# Nanobody swaps against a stress-response A/B barrel domain-containing protein

The target was a stress-response A/B barrel domain-containing protein from Bacteroidota.

Target sequence: MAEEIKGIFIHHVYFWLAEPKNADHKQALIDGLKKLSSVSTIQRYHIGVPANTKRDVIDSSYSVSWILIFNNAADQDSYQVDPIHLQFVDECKHLWKRVQVYDSVDI

Starting nanobody, numbered sequentially along the chain: EVQLVESGGGLVQPGRSLTLSCAASGFPVSRLIMGWYRQAPGKQRELVAAIRRDASSYADSVKGRFTISRDNAKNSIYLQMNSLRPEDTALYYCAALEFGGIILTYWGQGTQVTVSS

Here is the predicted structure of the unmutated complex.
């Protein structure tokens, strides 16, 4: 029986690389995200790539998926100003051409 | 367009205090991540402090000595610098990060802080 995940704030980011076929750029982004995962307010995280599924409703055009779970919105705000996060953006923003963010909370 | 104007720098003795101001125009300071950065001669620019809504953060080297604050009515941010040390000597920049800096960072011209006997 599946268990509902509750009491969380989900911050989900999709990255489109400026050079999608450049493996070094993809690895640099992934390495940056691994460093970023050390921010203390992060409860759980996932770094992913498109699952290679094909349906009209599936948008697999992104390069990297980044999911963060926080306890609440305040922890997400603290993450946003954390020096580790700001350094990540400064160092890595040249790697992507587009970012899309979805934030969600419990029903 | 966003414009940032820093003020309040100067020459001060070690142990003294100084308050930097950054007046913003073009966007409300409450809408962006606002920050103070500094650059000493021959060194890379480093984050000093940042503020977003009720959350703020500080570089380890300034924790307990510096305080960032925001005044929405004056559309300004401030950096209260206490117990200044010679290693705090730098050109201090105000920054505004559109979409957390993902798209664009706006910079002021900088204000010099020199801490010397």
């Amino acid at each position: 029986m599946a268990e509902e995940i509750k009491g969380i704030f989900i911050h989900h980011v999709y990255f489109w690389l400026a050079e999608p076929k450049n493996a070094d750029h993809k690895q640099a982004l992934i390495d940056g995200l691994k460093k970023l995962s050390s921010v203390s307010t992060i409860q759980r995280y996932h770094i992913g790539v498109p699952a290679n599924t094909k349906r009209d409703v599936i948008d697999s055009s992104y390069s990297v998926s980044w999911i963060l779970i926080f306890n609440n919105a305040a922890d997400q705000d603290s993450y946003q100003v954390d020096p580790i996060h700001l350094q990540f953006v400064d160092e890595c923003k040249h790697l992507w051409k587009r970012v899309q963010v979805y934030d969600s909370v419990d029903i | 367009e966003v414009q940032l104007v820093e003020s309040g720098g100067g020459l001060v003795q070690p142990g003294r205090s100084l308050t930097l101001s950054c007046a913003a125009s073009g966007f409300p300071v409450s809408r962006l991540i606002m920050g103070w950065y500094r650059q000493a001669p021959g060194k890379q620019r480093e984050l000093v402090a940042a503020i977003r809504r009720d959350a703020s953060s500080y570089a380890d080297s300034v924790k307990g000595r510096f305080t960032i604050s925001r005044d929405n009515a004056k559309n300004s941010i401030y950096l209260q610098m206490n117990s200044l040390r010679p290693e705090d000597t730098a050109l201090y920049y105000c920054a505004a990060l559109e979409f957390g800096g993902i798209i664009l960072t706006y910079w002021g011209q900088g204000t010099q802080v020199t801490v010397s006997s």

All structures and binding effects here were computed, and none was measured in an experiment.

## Trial 1: S56P

S56P replaced a CDR2 serine that only grazed target V81. The resulting nanobody was predicted to bind more loosely than the starting design, which remained the incumbent. The variant could not be placed reliably on the target. With so little contact to lose, proline may have acted by restricting the CDR2 backbone.

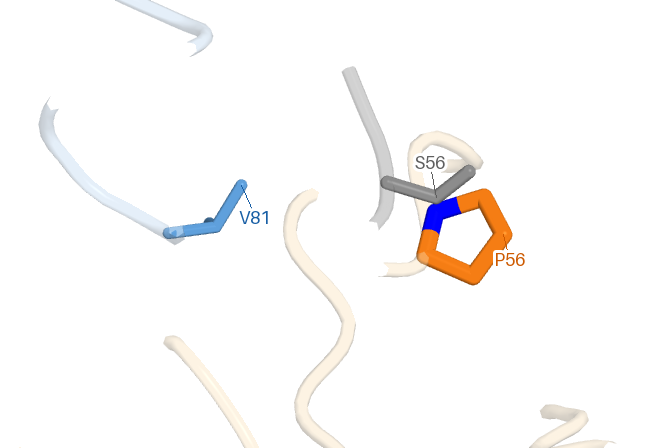
S56P beside target V81, with the old side chain in gray, the new one in orange and the target in blue. The close-ups each come from a single predicted structure, whose polar contacts are dashed; only those that persist from model to model count as bonds in the text.

## Trial 2: A50K+A55H

A50K+A55H enlarged two CDR2 alanines: A50 rested on target V81, and A55 on target D77. With these swaps, predicted binding was far looser, and they were dropped. No dependable binding geometry emerged. Crowding was a plausible cause, though neither swap was tested alone.

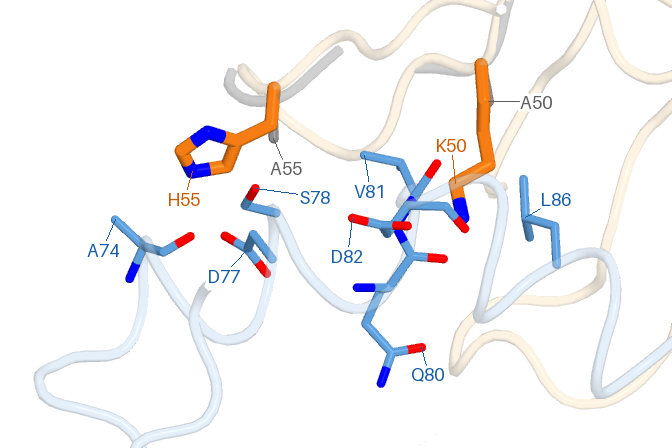
A50K+A55H laid onto the earlier design's pose, with target residues including D77, Q80, V81 and L86.

## Trial 3: G101E

G101E added an acidic side chain to a CDR3 glycine that lay lightly against target V89 and K93. Owing to this swap, the modelled complex strengthened greatly, and the variant became the incumbent.

E101 packed against target R98, formed a salt bridge with it, and made a backbone-to-backbone hydrogen bond with target V99. Binder F99 gained contact with target H85 and V89, and binder R53 added packing on target D77, while binder I102 left target W96 and V99. CDR3 had probably found a better arrangement, anchored along the target's strand.

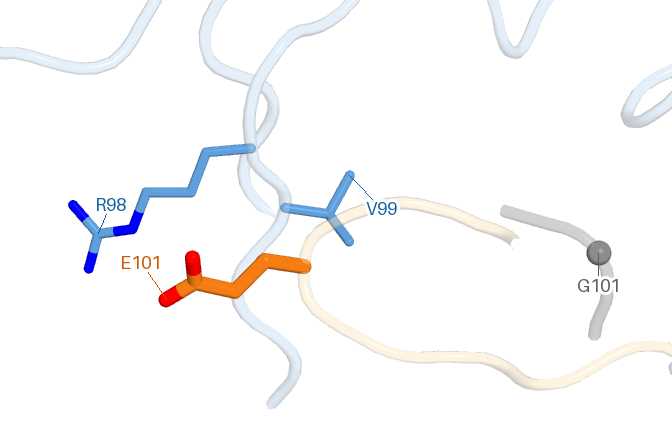
G101E with target R98 and V99, the old binder laid onto the new pose.

## Trial 4: E101D+I102Y

E101D+I102Y shortened the glutamate that held target R98 and V99, and enlarged the isoleucine resting on target K97. The complex was predicted to form less readily, so the incumbent stayed. Both new residues merely brushed the strand, and the salt bridge and backbone hydrogen bond were gone. Either aspartate's shorter reach or tyrosine's bulk could have displaced the loop.

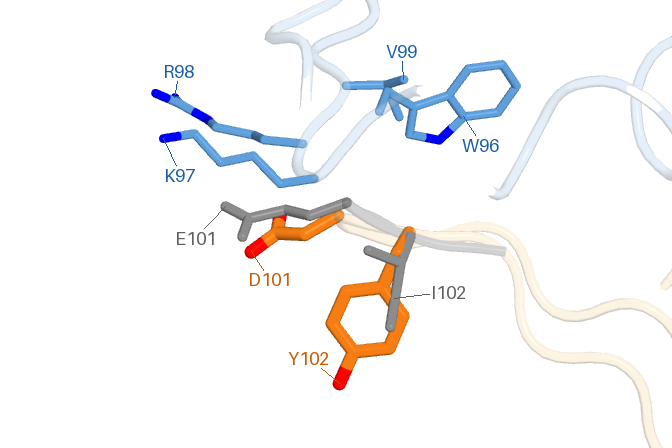
E101D+I102Y with target W96, K97, R98 and V99.

## Trial 5: R52F+S56T

R52F+S56T changed two CDR2 residues. R52 had formed a salt bridge with target D77 and leaned on Q80, while S56 hardly reached target V81. The result was a tighter predicted binder, and both swaps were carried forward.

F52 packed against target D77 and Q80, and T56 remained peripheral. The ring may have covered this helix surface well while binder R53 still paired with the charge of D77, but threonine could also have contributed by shaping the loop.

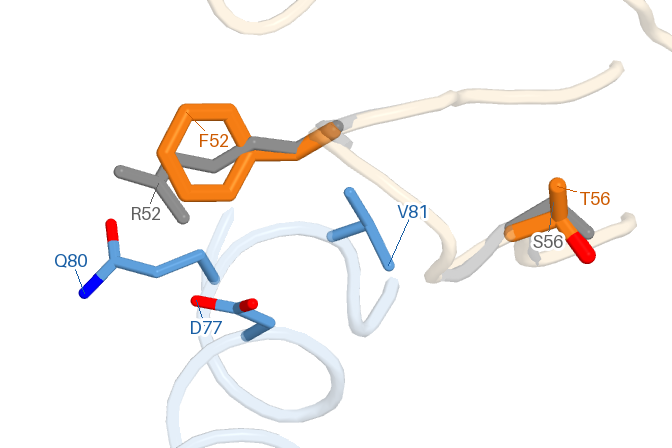
R52F+S56T with target D77, Q80 and V81.

## Trial 6: E101T

E101T removed the charge from the residue bound to target R98 and V99. Predicted binding held about steady, and the incumbent kept E101.

T101 lost the R98 contacts but preserved the backbone hydrogen bond to target V99. Binder L97 gained packing on target V89, while binder F99 lost target H85 and V89, and binder S57 lost target P83. This suggested that the salt bridge was dispensable when the backbone pairing survived.

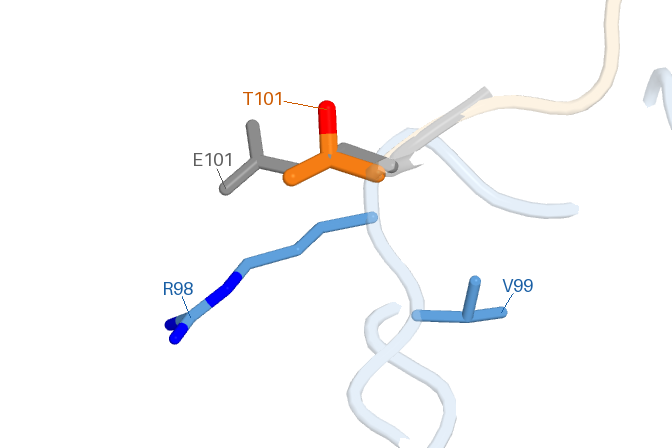
E101T with target R98 and V99.

## Trial 7: A50F

A50F put an aromatic ring in place of the alanine on target V81. The modelled complex stayed about as stable as before, and the swap was not kept. F50 reached target L86 as well as V81, while binder S57 lost its packing on target P83, perhaps an even trade. Since a large residue fitted here, size at position 50 alone was unlikely to explain trial 2.

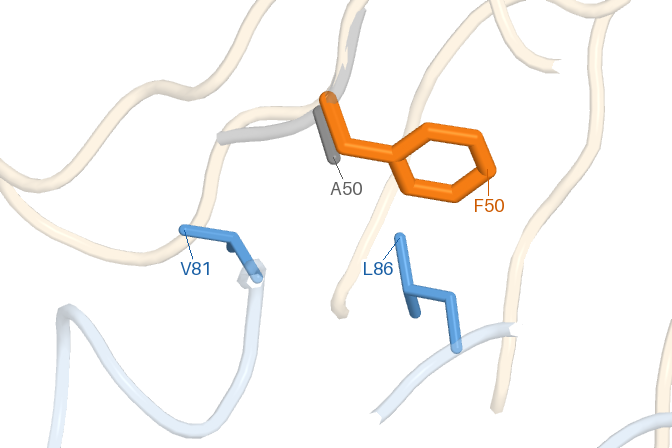
A50F with target V81 and L86.

## Trial 8: S57L+E101V

S57L+E101V altered both CDR2 and CDR3. S57 had hydrogen-bonded to the backbone of target V81 and packed against V81 and P83, while E101 held target R98 and V99. With both swaps, the complex was expected to form far less readily, and the incumbent stood.

L57 lay against target V81, D82 and P83 without the hydrogen bond. V101 only skimmed the strand, and binder F99 lost target V89. Losing the backbone pairing at 101 probably mattered, but its effect could not be separated from that of the leucine.

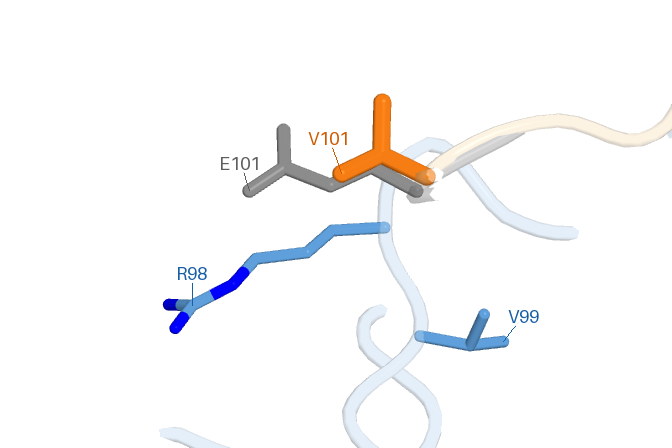
E101V with target R98 and V99.

## Trial 9: F99A+E101Y

F99A+E101Y removed the CDR3 ring that sat on target H85 and V89, and replaced the glutamate paired with target R98. The variant was predicted to bind about as tightly as the incumbent and was not adopted.

A99 made no lasting contact, and packing was also lost between binder S57 and target P83 and between binder I103 and target K93. Y101 lay on target R98 and kept the backbone bond to V99. Either binder F99 contributed little, or tyrosine made up for its loss.

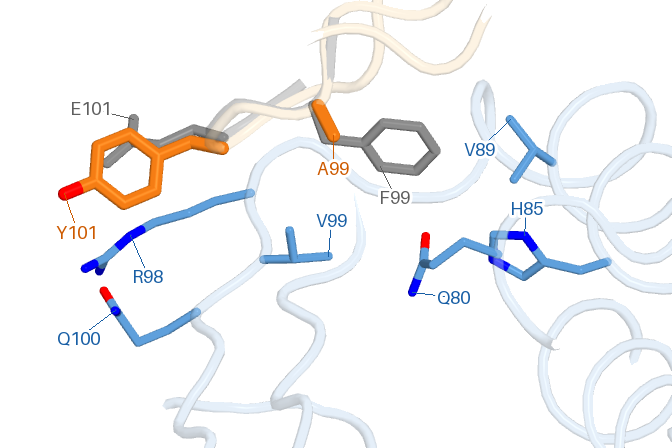
F99A+E101Y with target residues including H85, V89, R98 and V99.

## Trial 10: E101Y

E101Y alone replaced the glutamate at target R98 and V99, leaving binder F99 in place. Computed binding was essentially unchanged, and E101 stayed. Tyrosine again packed against R98 and preserved the backbone bond, while binder S57 lost target P83 and binder F99 lost target V89. The similar outcome with and without F99A implied that the phenylalanine added little, at least alongside Y101.

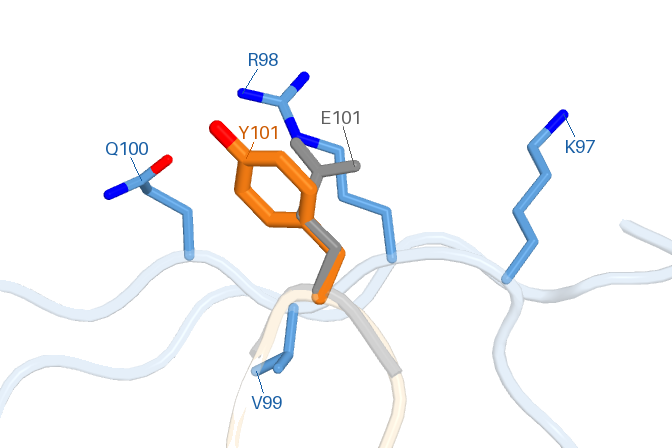
E101Y with target K97, R98, V99 and Q100.

## Trial 11: S57G+I103V

S57G+I103V trimmed two side chains. S57 had contacted target V81 and P83, including the hydrogen bond to V81, and I103 in CDR3 had rested on target V89, K93 and W96. With this pair, the modelled complex strengthened, and the variant became the incumbent.

G57 scarcely met V81, V103 kept only V89 and K93, and binder F52 lost its packing on target Q80. The contacts did not explain the gain, and neither swap could be credited alone.

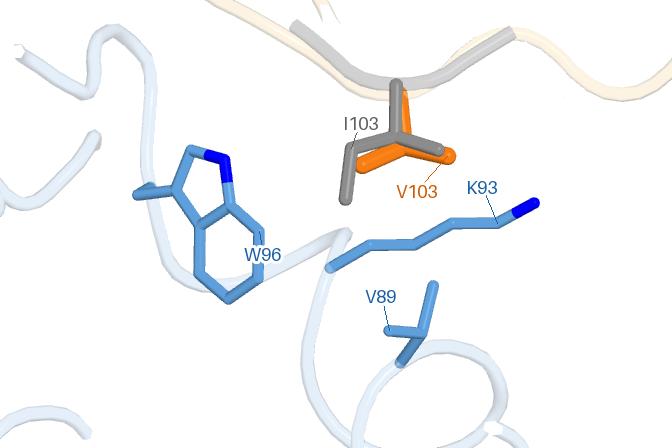
I103V with target V89, K93 and W96.

## Trial 12: I33L

I33L reshaped the CDR1 side chain that lay on target Q80. The complex was predicted to form about as readily as before, so I33 was retained. L33 reached target V81 and L86 as well as Q80, and binder F52 regained Q80. Either hydrophobic isomer seemed adequate, with no evident benefit from the broader contact.

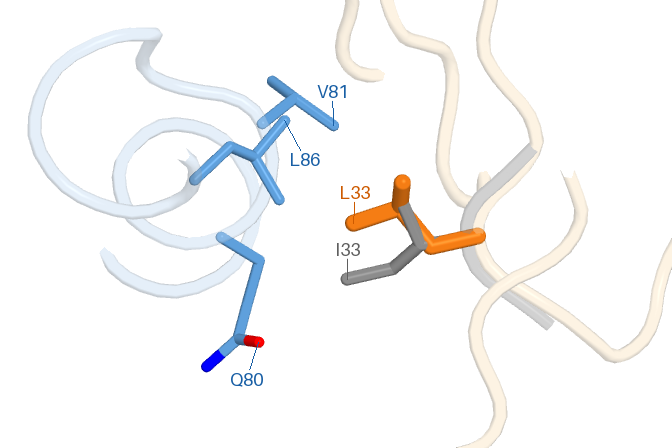
I33L with target Q80, V81 and L86.

## Trial 13: I51L+V103T

I51L+V103T changed a CDR2 residue at the fringe of target V81 and the valine packed against target V89 and K93. The result was a looser predicted binder, which was set aside.

L51 stayed marginal. T103 kept K93 and hydrogen-bonded to target W96, but lost V89. A hydroxyl may have been a poor substitute for a methyl beside that hydrophobic residue, although I51L could also have disturbed the nanobody's own packing.

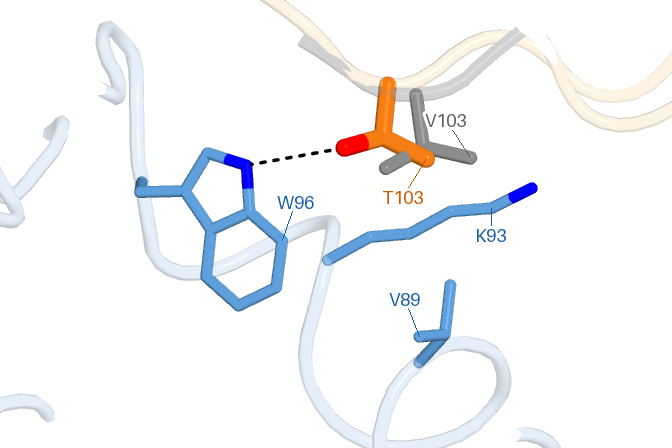
V103T with target V89, K93 and W96.

## Trial 14: E101D

E101D, this time alone, shortened the glutamate that engaged target R98 and V99. Predicted binding remained about level, and the incumbent was unchanged. D101 lost the salt bridge but kept the R98 packing and the backbone bond to V99. This pointed to I102Y, or the combination, as the problem in trial 4, though the surrounding sequence had since changed.

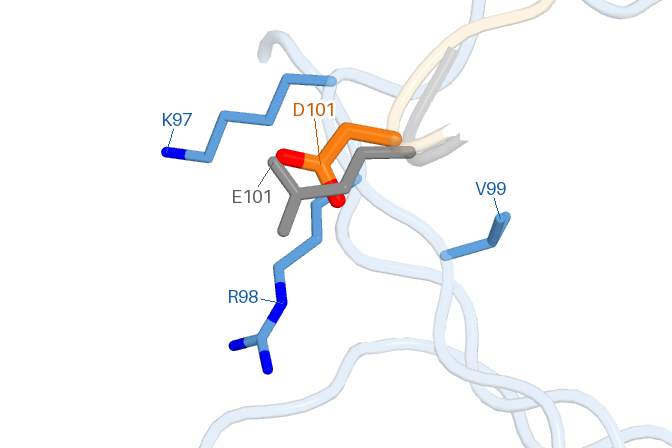
E101D with target K97, R98 and V99.

## Trial 15: I51R+G100N

I51R+G100N replaced two residues with only glancing contacts, I51 near target V81 and G100 in CDR3 near target V99. Owing to these swaps, the computed complex weakened, and neither was kept.

The new residues were just as peripheral, and binder F52 even regained target Q80, so contacts did not account for the loss. Arginine may have suited the nanobody's fold poorly, or CDR3 may have needed glycine's flexibility.

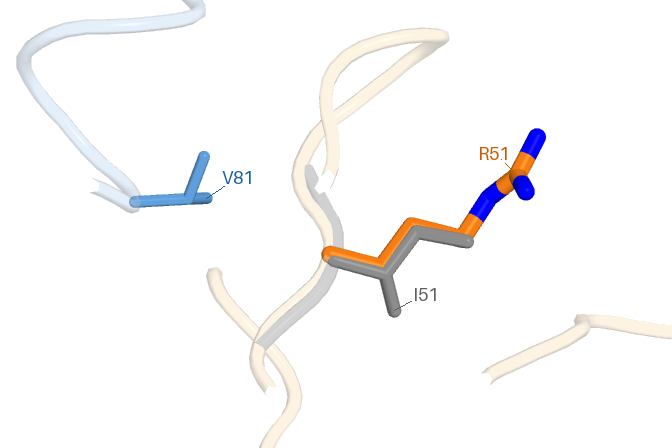
I51R with target V81.

## Trial 16: I102V

I102V shortened the CDR3 side chain lying on target K97. The complex was expected to form about as readily, and I102 stayed. V102 still packed against K97, so isoleucine's extra carbon appeared unnecessary.

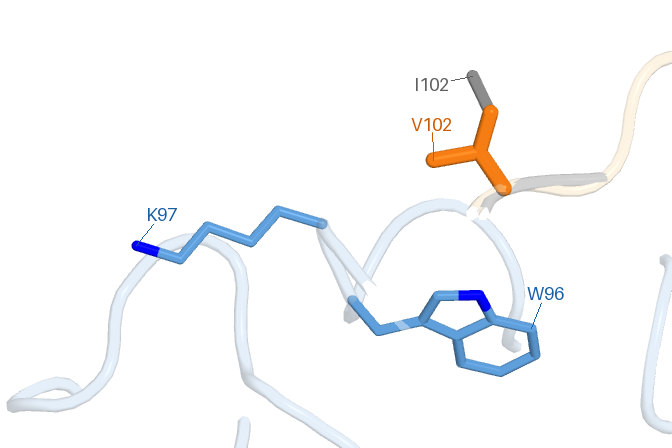
I102V with target W96 and K97.

## The resulting design

The best design overall carried R52F+S56T+S57G+G101E+I103V. It was predicted to bind far better than the starting nanobody, with a confidently modelled interface.

Final sequence: EVQLVESGGGLVQPGRSLTLSCAASGFPVSRLIMGWYRQAPGKQRELVAAIFRDATGYADSVKGRFTISRDNAKNSIYLQMNSLRPEDTALYYCAALEFGEIVLTYWGQGTQVTVSS

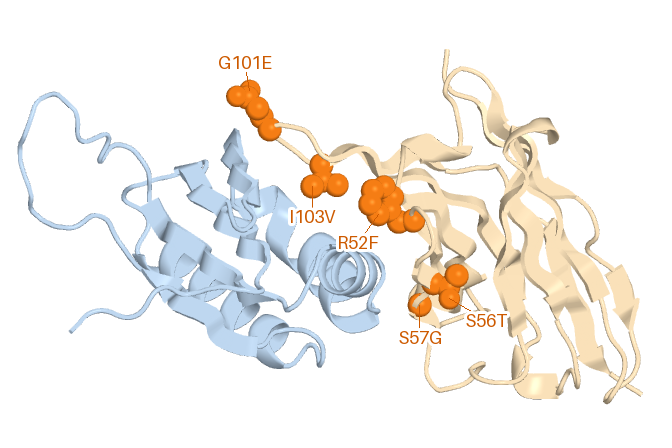
The whole final complex, with the target in pale blue, the binder in pale orange and side chains that differ from the start as orange spheres.

## What the predictions favored

The largest gain came with CDR3 pairing its backbone at position 101 with target V99. Glutamate, threonine, tyrosine and aspartate all supported that bond with similar predicted binding, so the salt bridge to target R98 appeared optional. Nearby, the predictions favored isoleucine or valine at 102 against target K97, and a small hydrophobic residue at 103 against target V89 and K93. Binder T105, never varied, hydrogen-bonded to K93, while the ring of binder F99 seemed expendable.

Along the target's helical surface from D77 to L86, the favored design relied mostly on nonpolar packing from binder I33, L47, A50, F52 and A55, plus a salt bridge from R53 to target D77. Leucine at 33 and phenylalanine at 50 were tolerated without benefit. F52 with T56, and G57 with V103, were supported only as pairs.

The predictions disfavored proline at 56 and the combinations that lost the strand pairing, E101D+I102Y and S57L+E101V. They also went against A50K+A55H, I51L+V103T and I51R+G100N, which made A55, I51 and G100 prudent to keep, although no individual swap in those pairs was shown to be responsible.